Designing a minibinder against pyruvate/ketoisovalerate oxidoreductase subunit gamma

An exposed protein surface already has a good partner in water. A binder must cover its greasy patches while making up for the hydrogen bonds that polar groups lose on being buried. The target here, the common gamma subunit of pyruvate/ketoisovalerate oxidoreductases, poses that problem across the edge of a β-sheet and the helices and loops beside it. All structures and binding effects described here are computed, and none has been measured.

The target sequence is: MPEWNIRFLGIGGQGIVLSSVILAHAAVLDGVNATQTQRYGSEVRGGEVYADVKISDGDIYSPIIDEVDYMIAFAYSTLSKYINTIKDDGTLFIDPDLVQNIPPTTKRIGTVYKIPAARIATELGNNRVANTVMLGAMRAITNIVTEESLLKSLEMHVPKKYLEINKKAYYAGKNFVLSSEEK

The starting binder, 63 residues long, is: RSFPPIPLEDDIVMVITLKANKAEAYLVARKGYEEQAEEVVKETKEIFERYGIKVEIEVEYVD

Predicted starting complex, target first:
Amino acid sequence: MPEWNIRFLGIGGQGIVLSSVILAHAAVLDGVNATQTQRYGSEVRGGEVYADVKISDGDIYSPIIDEVDYMIAFAYSTLSKYINTIKDDGTLFIDPDLVQNIPPTTKRIGTVYKIPAARIATELGNNRVANTVMLGAMRAITNIVTEESLLKSLEMHVPKKYLEINKKAYYAGKNFVLSSEEK
Amino acid sequence: RSFPPIPLEDDIVMVITLKANKAEAYLVARKGYEEQAEEVVKETKEIFERYGIKVEIEVEYVD
């Protein structure tokens, strides 16, 4: 397995850090190495959060990521700032209700997946699981970690009270992308 | 041990190295952000320790 670099972009409260930890730990449960980084910028107080995951079956000598294979964005402001860190032909996941336009970029975006994660989460009865909807979609498309390990990591990192709704959210995201691709 | 320098655009950076049963984390923050850094530490511990994964967090403050 080559090295995969993933960047989650959003605002505080959108589960960006939790999602990155769930993904990174799922990779470790699959038997590969992972690092997670979370960063808070000085130019946008009280808001912007971004988190990175590096996954490799080899040693990881640096957690620092220059360019990413997969970019997941829940806010236009952070996407606008970091979109040029996507690799050419890289894959972008956005919530179209929260990121209504792709900002200008010097990069050739390979594929854009529009996952209405916040809307789906609200329809499930808990808008706080939008990040898990997005994880379900992203995992189903990328296969960078197994479903078994992602669900196990989810169980390890979300409160027991919310485990059932988070499992529903995971499957809602998976089913959304599988239904869309059957067309 | 060494931390990467904080980029000019960042005030707080945390790096987490994950193993199957444990996590090691390093946080570097600019002076003046101690309260925010402590909140990041607290939130990170909650993410891992909820289900018994011990996280060791080292903190450094820089000018």

In the starting model, the binder's first strand extends the target's sheet, with Asp11, Ile12, Met14 and Ile16 pairing backbone to backbone with target Tyr40, Gln38 and Gln36. The binder's first helix lies alongside, setting Ile47 and Phe48 against target Val21 and reaching the end of a target helix at Met156 and His157. Each trial alters the best design so far, called the parent, and is compared with it.

Trial 1 makes the swap D10H, and the design is predicted to bind more weakly. Asp10, in the binder loop before the first strand, rests against target Arg39 and hydrogen bonds to target Tyr50. Histidine gives up a negative charge beside that arginine, which may be the cost, but its position is too uncertain for any new contacts to be described. Asp10 stays.

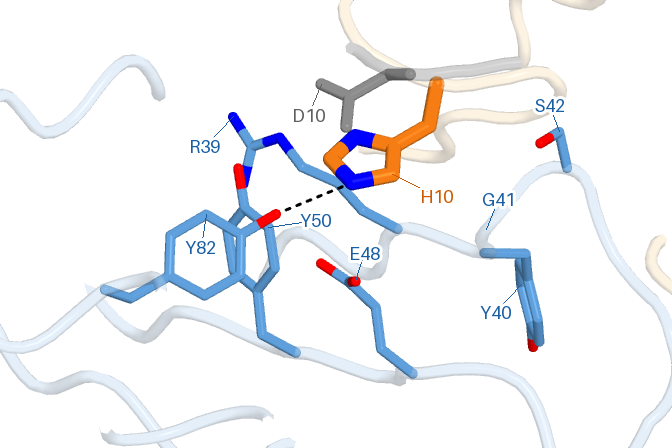
D10H near target Arg39 and Tyr50, with the old side chain in gray, the new one in orange and target residues in blue. Here and below, any dashes link polar atoms that lie close in one sampled model; the description keeps to bonds found in a majority of the models.

Trial 2 combines M14I and R50K, leaving computed binding about the same. On the binder strand, isoleucine keeps the backbone pairing and packing that methionine has with target Gln38. On the binder helix, Arg50 only grazes target Pro159, and lysine finds no lasting partner. Hydrogen bonds from binder Thr44 to target Gln38 and from binder Tyr51 to the target backbone disappear without an evident net penalty. Neither swap is kept.

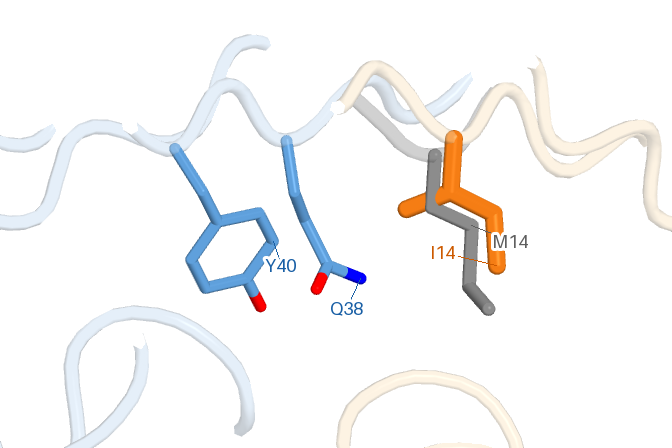
M14I beside target Gln38 and Tyr40.

Trial 3 tries R50I, and predicted affinity rises. Where arginine hardly reaches the target, isoleucine lies against its Met156, His157, Val158 and Pro159. A compact hydrocarbon side chain probably covers this largely nonpolar stretch better than a flexible, charged one that prefers water. The gain comes even though binder Tyr51 lets go of target His157 and Val158. Ile50 becomes part of the parent.

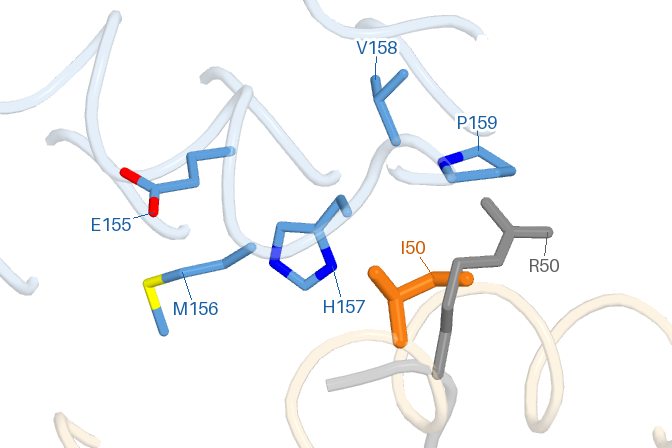
R50I with the target segment from Glu155 to Pro159.

Trial 4, I16T, brings a large predicted gain. Both residues pair the binder's strand backbone with that of target Gln36, but isoleucine's side chain merely leans on the glutamine, while threonine's hydrogen bonds to it. Threonine retains the β-branched shape that suits a strand and offers a hydroxyl to a polar neighbor, a likely reason for the improvement. Binder Ile50 loses contact with target Met156 and His157 in this model. Thr16 is carried forward.

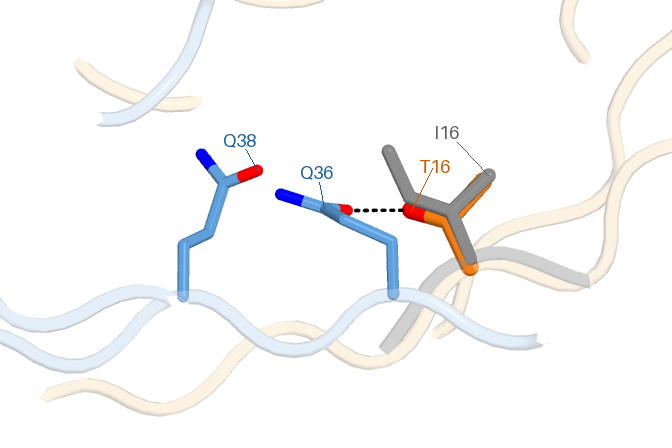
I16T beside target Gln36 and Gln38.

With D11E in trial 5, computed binding goes down. At the start of the binder strand, either acid pairs with the backbone of target Tyr40 and touches target Gly41. Aspartate also hydrogen bonds to the backbone of target Ser42, whereas glutamate only rests against that residue. The charge is unchanged, so the extra methylene may spoil a short-range fit, at least in this parent. Asp11 remains.

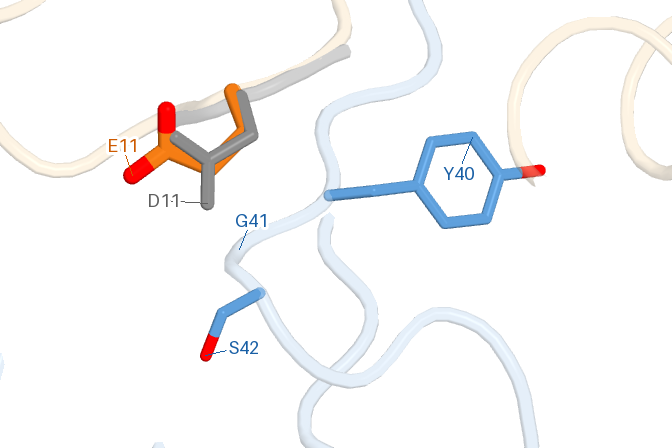
D11E alongside target Tyr40, Gly41 and Ser42.

Trial 6 introduces D10G, which is predicted to destabilize the complex greatly. In the current parent, binder Asp10 lies against target Arg39 and forms a salt bridge with it. Glycine does neither and just brushes target Tyr40. Binder Ile6 and Pro7 pick up target contacts, but these do not compensate. As with histidine, losing the charge is a plausible cause, and glycine may also loosen the loop. The swap is dropped.

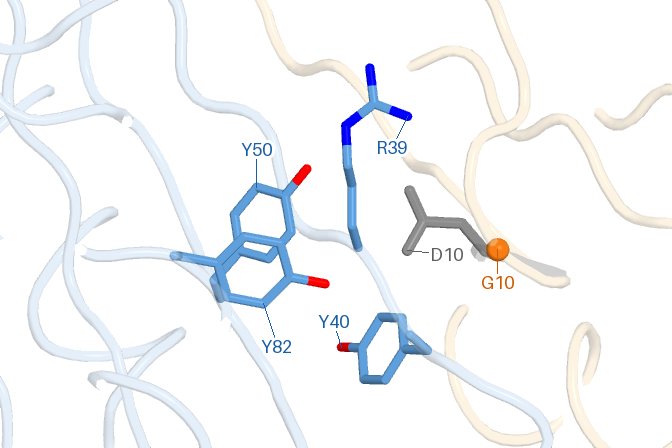
D10G among target Arg39, Tyr40, Tyr50 and Tyr82.

In trial 7, T44M leaves predicted affinity essentially unchanged. Thr44, on the binder helix, hydrogen bonds to target Gln38, while methionine instead packs against that residue and target Val21. The added nonpolar contact seems roughly to repay the lost bond, so two quite different chemistries can serve one position. The parent keeps threonine.

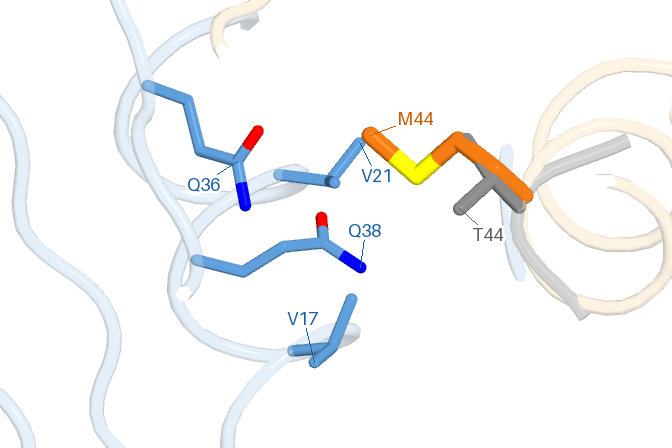
T44M with target Val17, Val21, Gln36 and Gln38.

Trial 8 tests I53Y, and the design is predicted to bind far more weakly. Ile53, in the loop after the binder helix, touches both His25 and Met156 of the target, whereas tyrosine retains only His25. The backbones of binder Lys19 and Ala20 also lose their hydrogen bonds to that histidine, and binder Thr16 loses its side-chain bond to target Gln36. Such scattered losses suggest that the bulky ring shifts how the binder sits. Ile53 is retained.

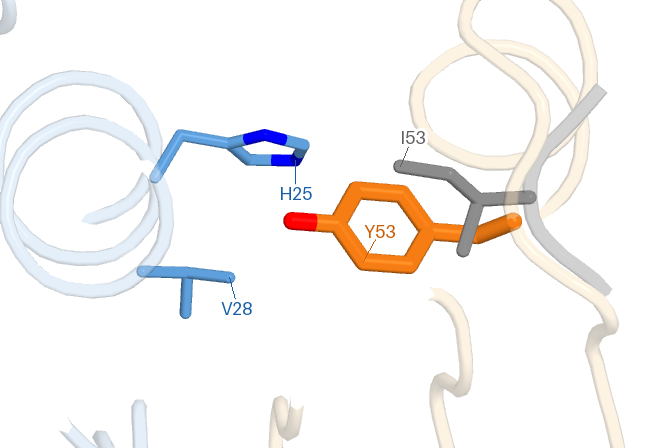
I53Y near target His25 and Val28, with the old binder laid onto the new pose.

Trial 9 makes the swap E43I, and predicted affinity falls sharply. Neither side chain at this position on the binder helix has a persistent contact with the target. Nearby, binder Ile47 and Ile50 lose some packing on target His157 and Val158 as binder Tyr51 regains contact with them. This reshuffling does not explain so large an effect. Glu43 stays.

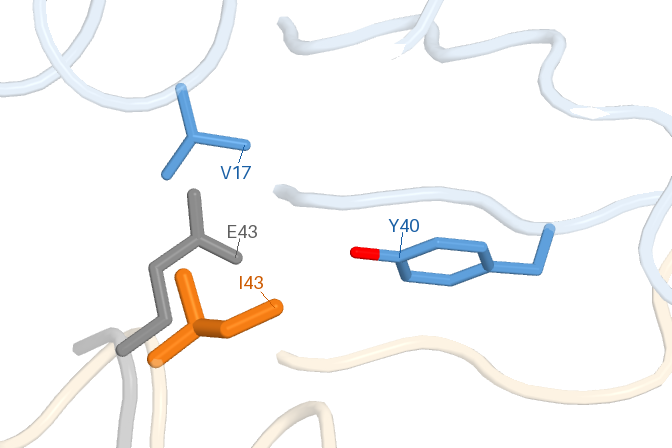
E43I shown with target Val17 and Tyr40.

Trial 10, Y51F, gives a large predicted loss. In this parent, Tyr51 at the end of the binder helix sits against target Met156 and hydrogen bonds to target Lys152. Phenylalanine preserves the packing but cannot make the bond. Since the two side chains differ only by a hydroxyl, the result points to a need for a polar group here, and the swap is discarded.

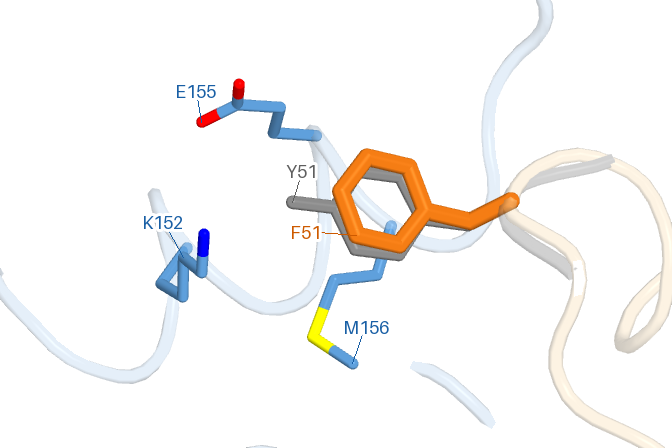
Y51F beside target Lys152, Glu155 and Met156.

In trial 11, V13H sends computed binding steeply down. Valine and histidine both lie against target Arg39 from the binder strand, so the contacts alone offer no explanation. Possibly a polar ring fits along the arginine's hydrocarbon stem less well than a branched aliphatic group, or supports the strand less well. The parent is unchanged.

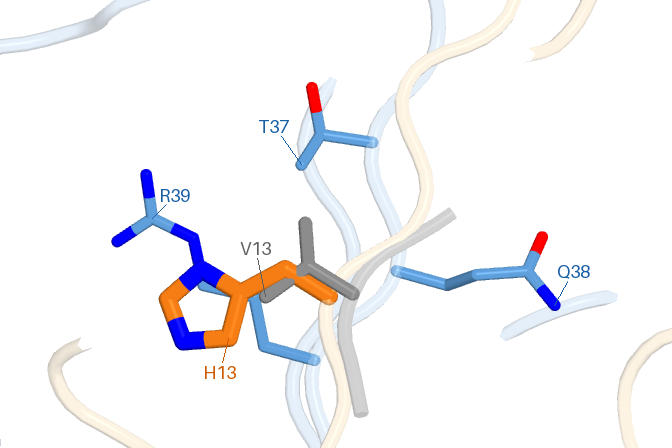
V13H next to target Thr37, Gln38 and Arg39.

Trial 12 pairs V13I with Y51N, and the design is predicted to bind more tightly. Binder Ile13 keeps valine's contact with target Arg39 and extends to target Thr37. Binder Asn51 gives up tyrosine's bond to target Lys152 but still touches Met156, and it hydrogen bonds to the target backbone at Glu155, Met156 and Val158. The end of a helix leaves backbone groups unpaired, and a short amide that can both donate and accept is well suited to them. Either swap could account for the gain, since neither is tested alone. Both enter the parent.

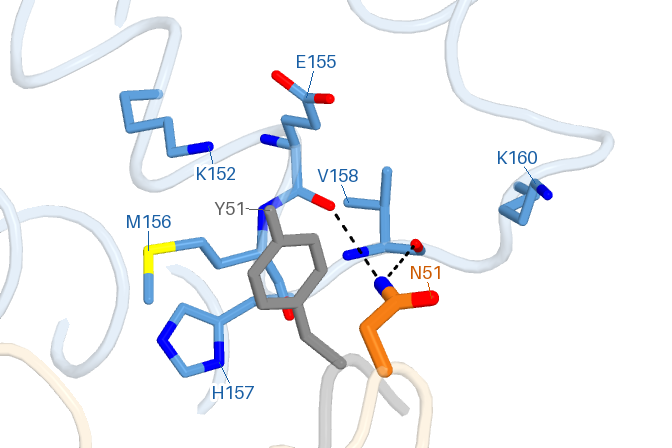
Y51N with target Lys152, Glu155, Met156, His157 and Val158.

Trial 13 combines T17S and N51V, which together are predicted to destabilize the complex severely. On the binder strand, serine, like threonine, only skims target Ala34 and Thr35. Binder Val51 packs against target Met156 and His157, but its side chain cannot make asparagine's bonds to the backbone. Hydrogen bonds to target Gln36 and His25 are lost elsewhere too. The result echoes Y51F in suggesting that position 51 needs a polar group, although T17S may share the blame. Both swaps are set aside.

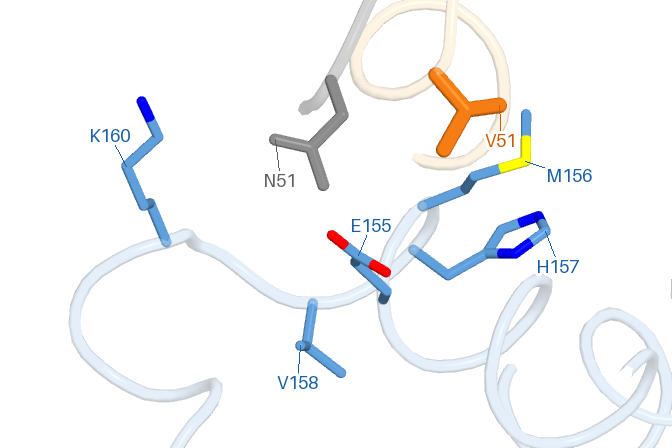
N51V near target Glu155, Met156, His157, Val158 and Lys160.

Trial 14 returns to D11E, and this time computed binding holds about level. Binder Glu11 again trades the hydrogen bond to the target's Ser42 backbone for simple packing. Now binder Tyr33 also touches that serine, which may offset the loss. The same swap can evidently fare differently in different parents, but with no gain, Asp11 stays.

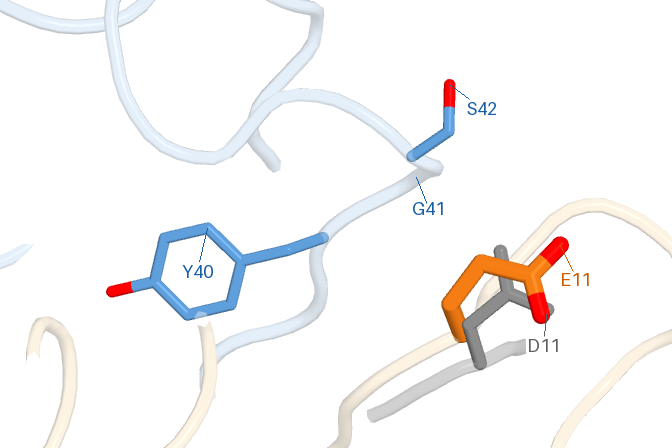
D11E with target Tyr40, Gly41 and Ser42.

Trial 15, A20P, produces no clear predicted gain or loss. In the loop after the binder's first strand, proline preserves alanine's backbone hydrogen bond to target His25 and adds contact with target Val28. Binder Leu18 also gains backbone pairing with target Ala34. The rigid ring appears to be tolerated, yet extra contacts do not automatically make a better design, and Ala20 remains.

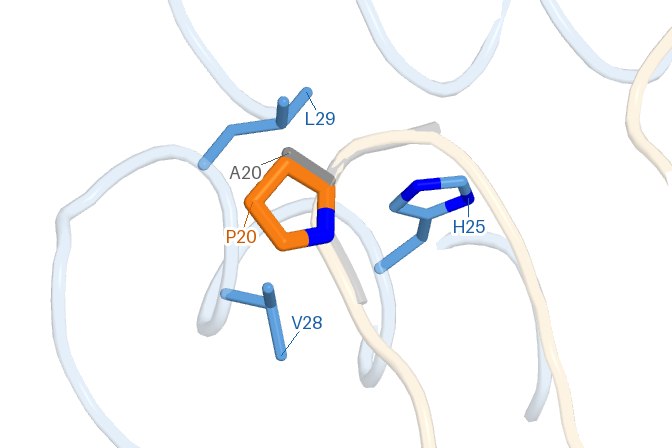
A20P beside target His25, Val28 and Leu29.

With I53R in trial 16, predicted affinity falls a long way. Arginine keeps isoleucine's contact with target Met156 and adds a hydrogen bond to target His157. However, binder Ile47 loses its backbone bond to that histidine, binder Phe48 no longer rests on it, and binder Lys19 loses its bond to target His25. As with tyrosine, a larger, more polar residue here seems to disturb the surrounding interface. The parent keeps Ile53.

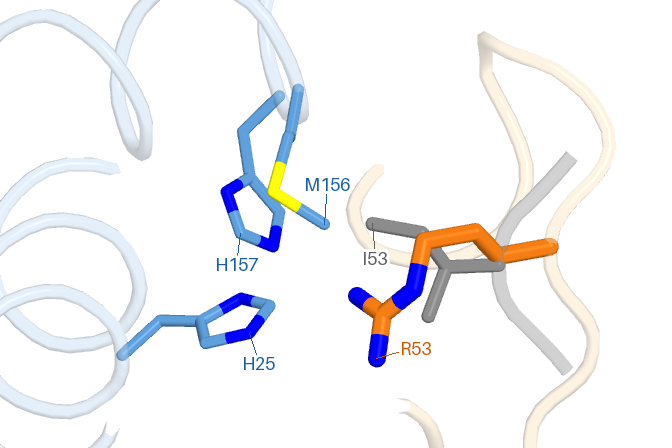
I53R with target His25, Met156 and His157.

The best design overall comes from trial 12 and carries V13I, I16T, R50I and Y51N. It is predicted to bind far more tightly than the starting binder, and its interface is modelled with confidence.

Its sequence is: RSFPPIPLEDDIIMVTTLKANKAEAYLVARKGYEEQAEEVVKETKEIFEINGIKVEIEVEYVD

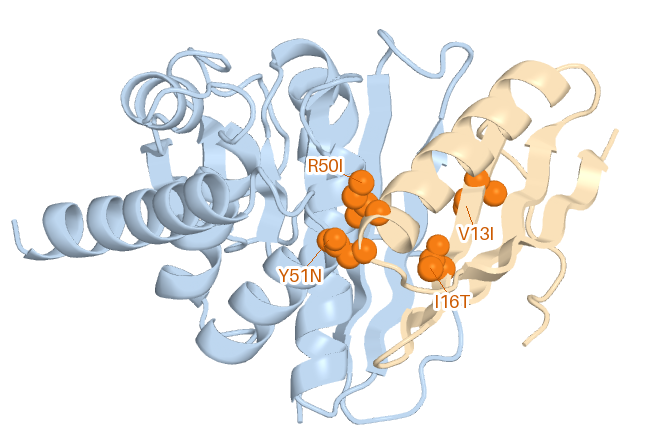
The whole final complex, with the target in pale blue, the binder in pale orange and the side chains that differ from the start as orange spheres.

Against this target, the predictions favor a binder strand whose positions 11, 12, 14 and 16 pair with the backbone of target Tyr40, Gln38 and Gln36, with side chains matched to their neighbors. That means aspartate at binder position 10 for target Arg39, threonine at 16 for target Gln36, and a branched aliphatic residue at 13. Aspartate is the safer acid at 11, while binder positions 14, 20 and 44 show some latitude.

Along the binder helix, the favored models keep Ile47 and Phe48 against target Val21. Around target Met156 to Pro159, they favor compact hydrophobic side chains at binder positions 50 and 53 and a hydrogen-bonding one at 51, which is asparagine in the best design. The binder changes they argue against are removing the charge at 10, placing histidine at 13, making 51 purely nonpolar, putting tyrosine or arginine at 53, and replacing Glu43 with isoleucine, even though that residue has no lasting contact with the target.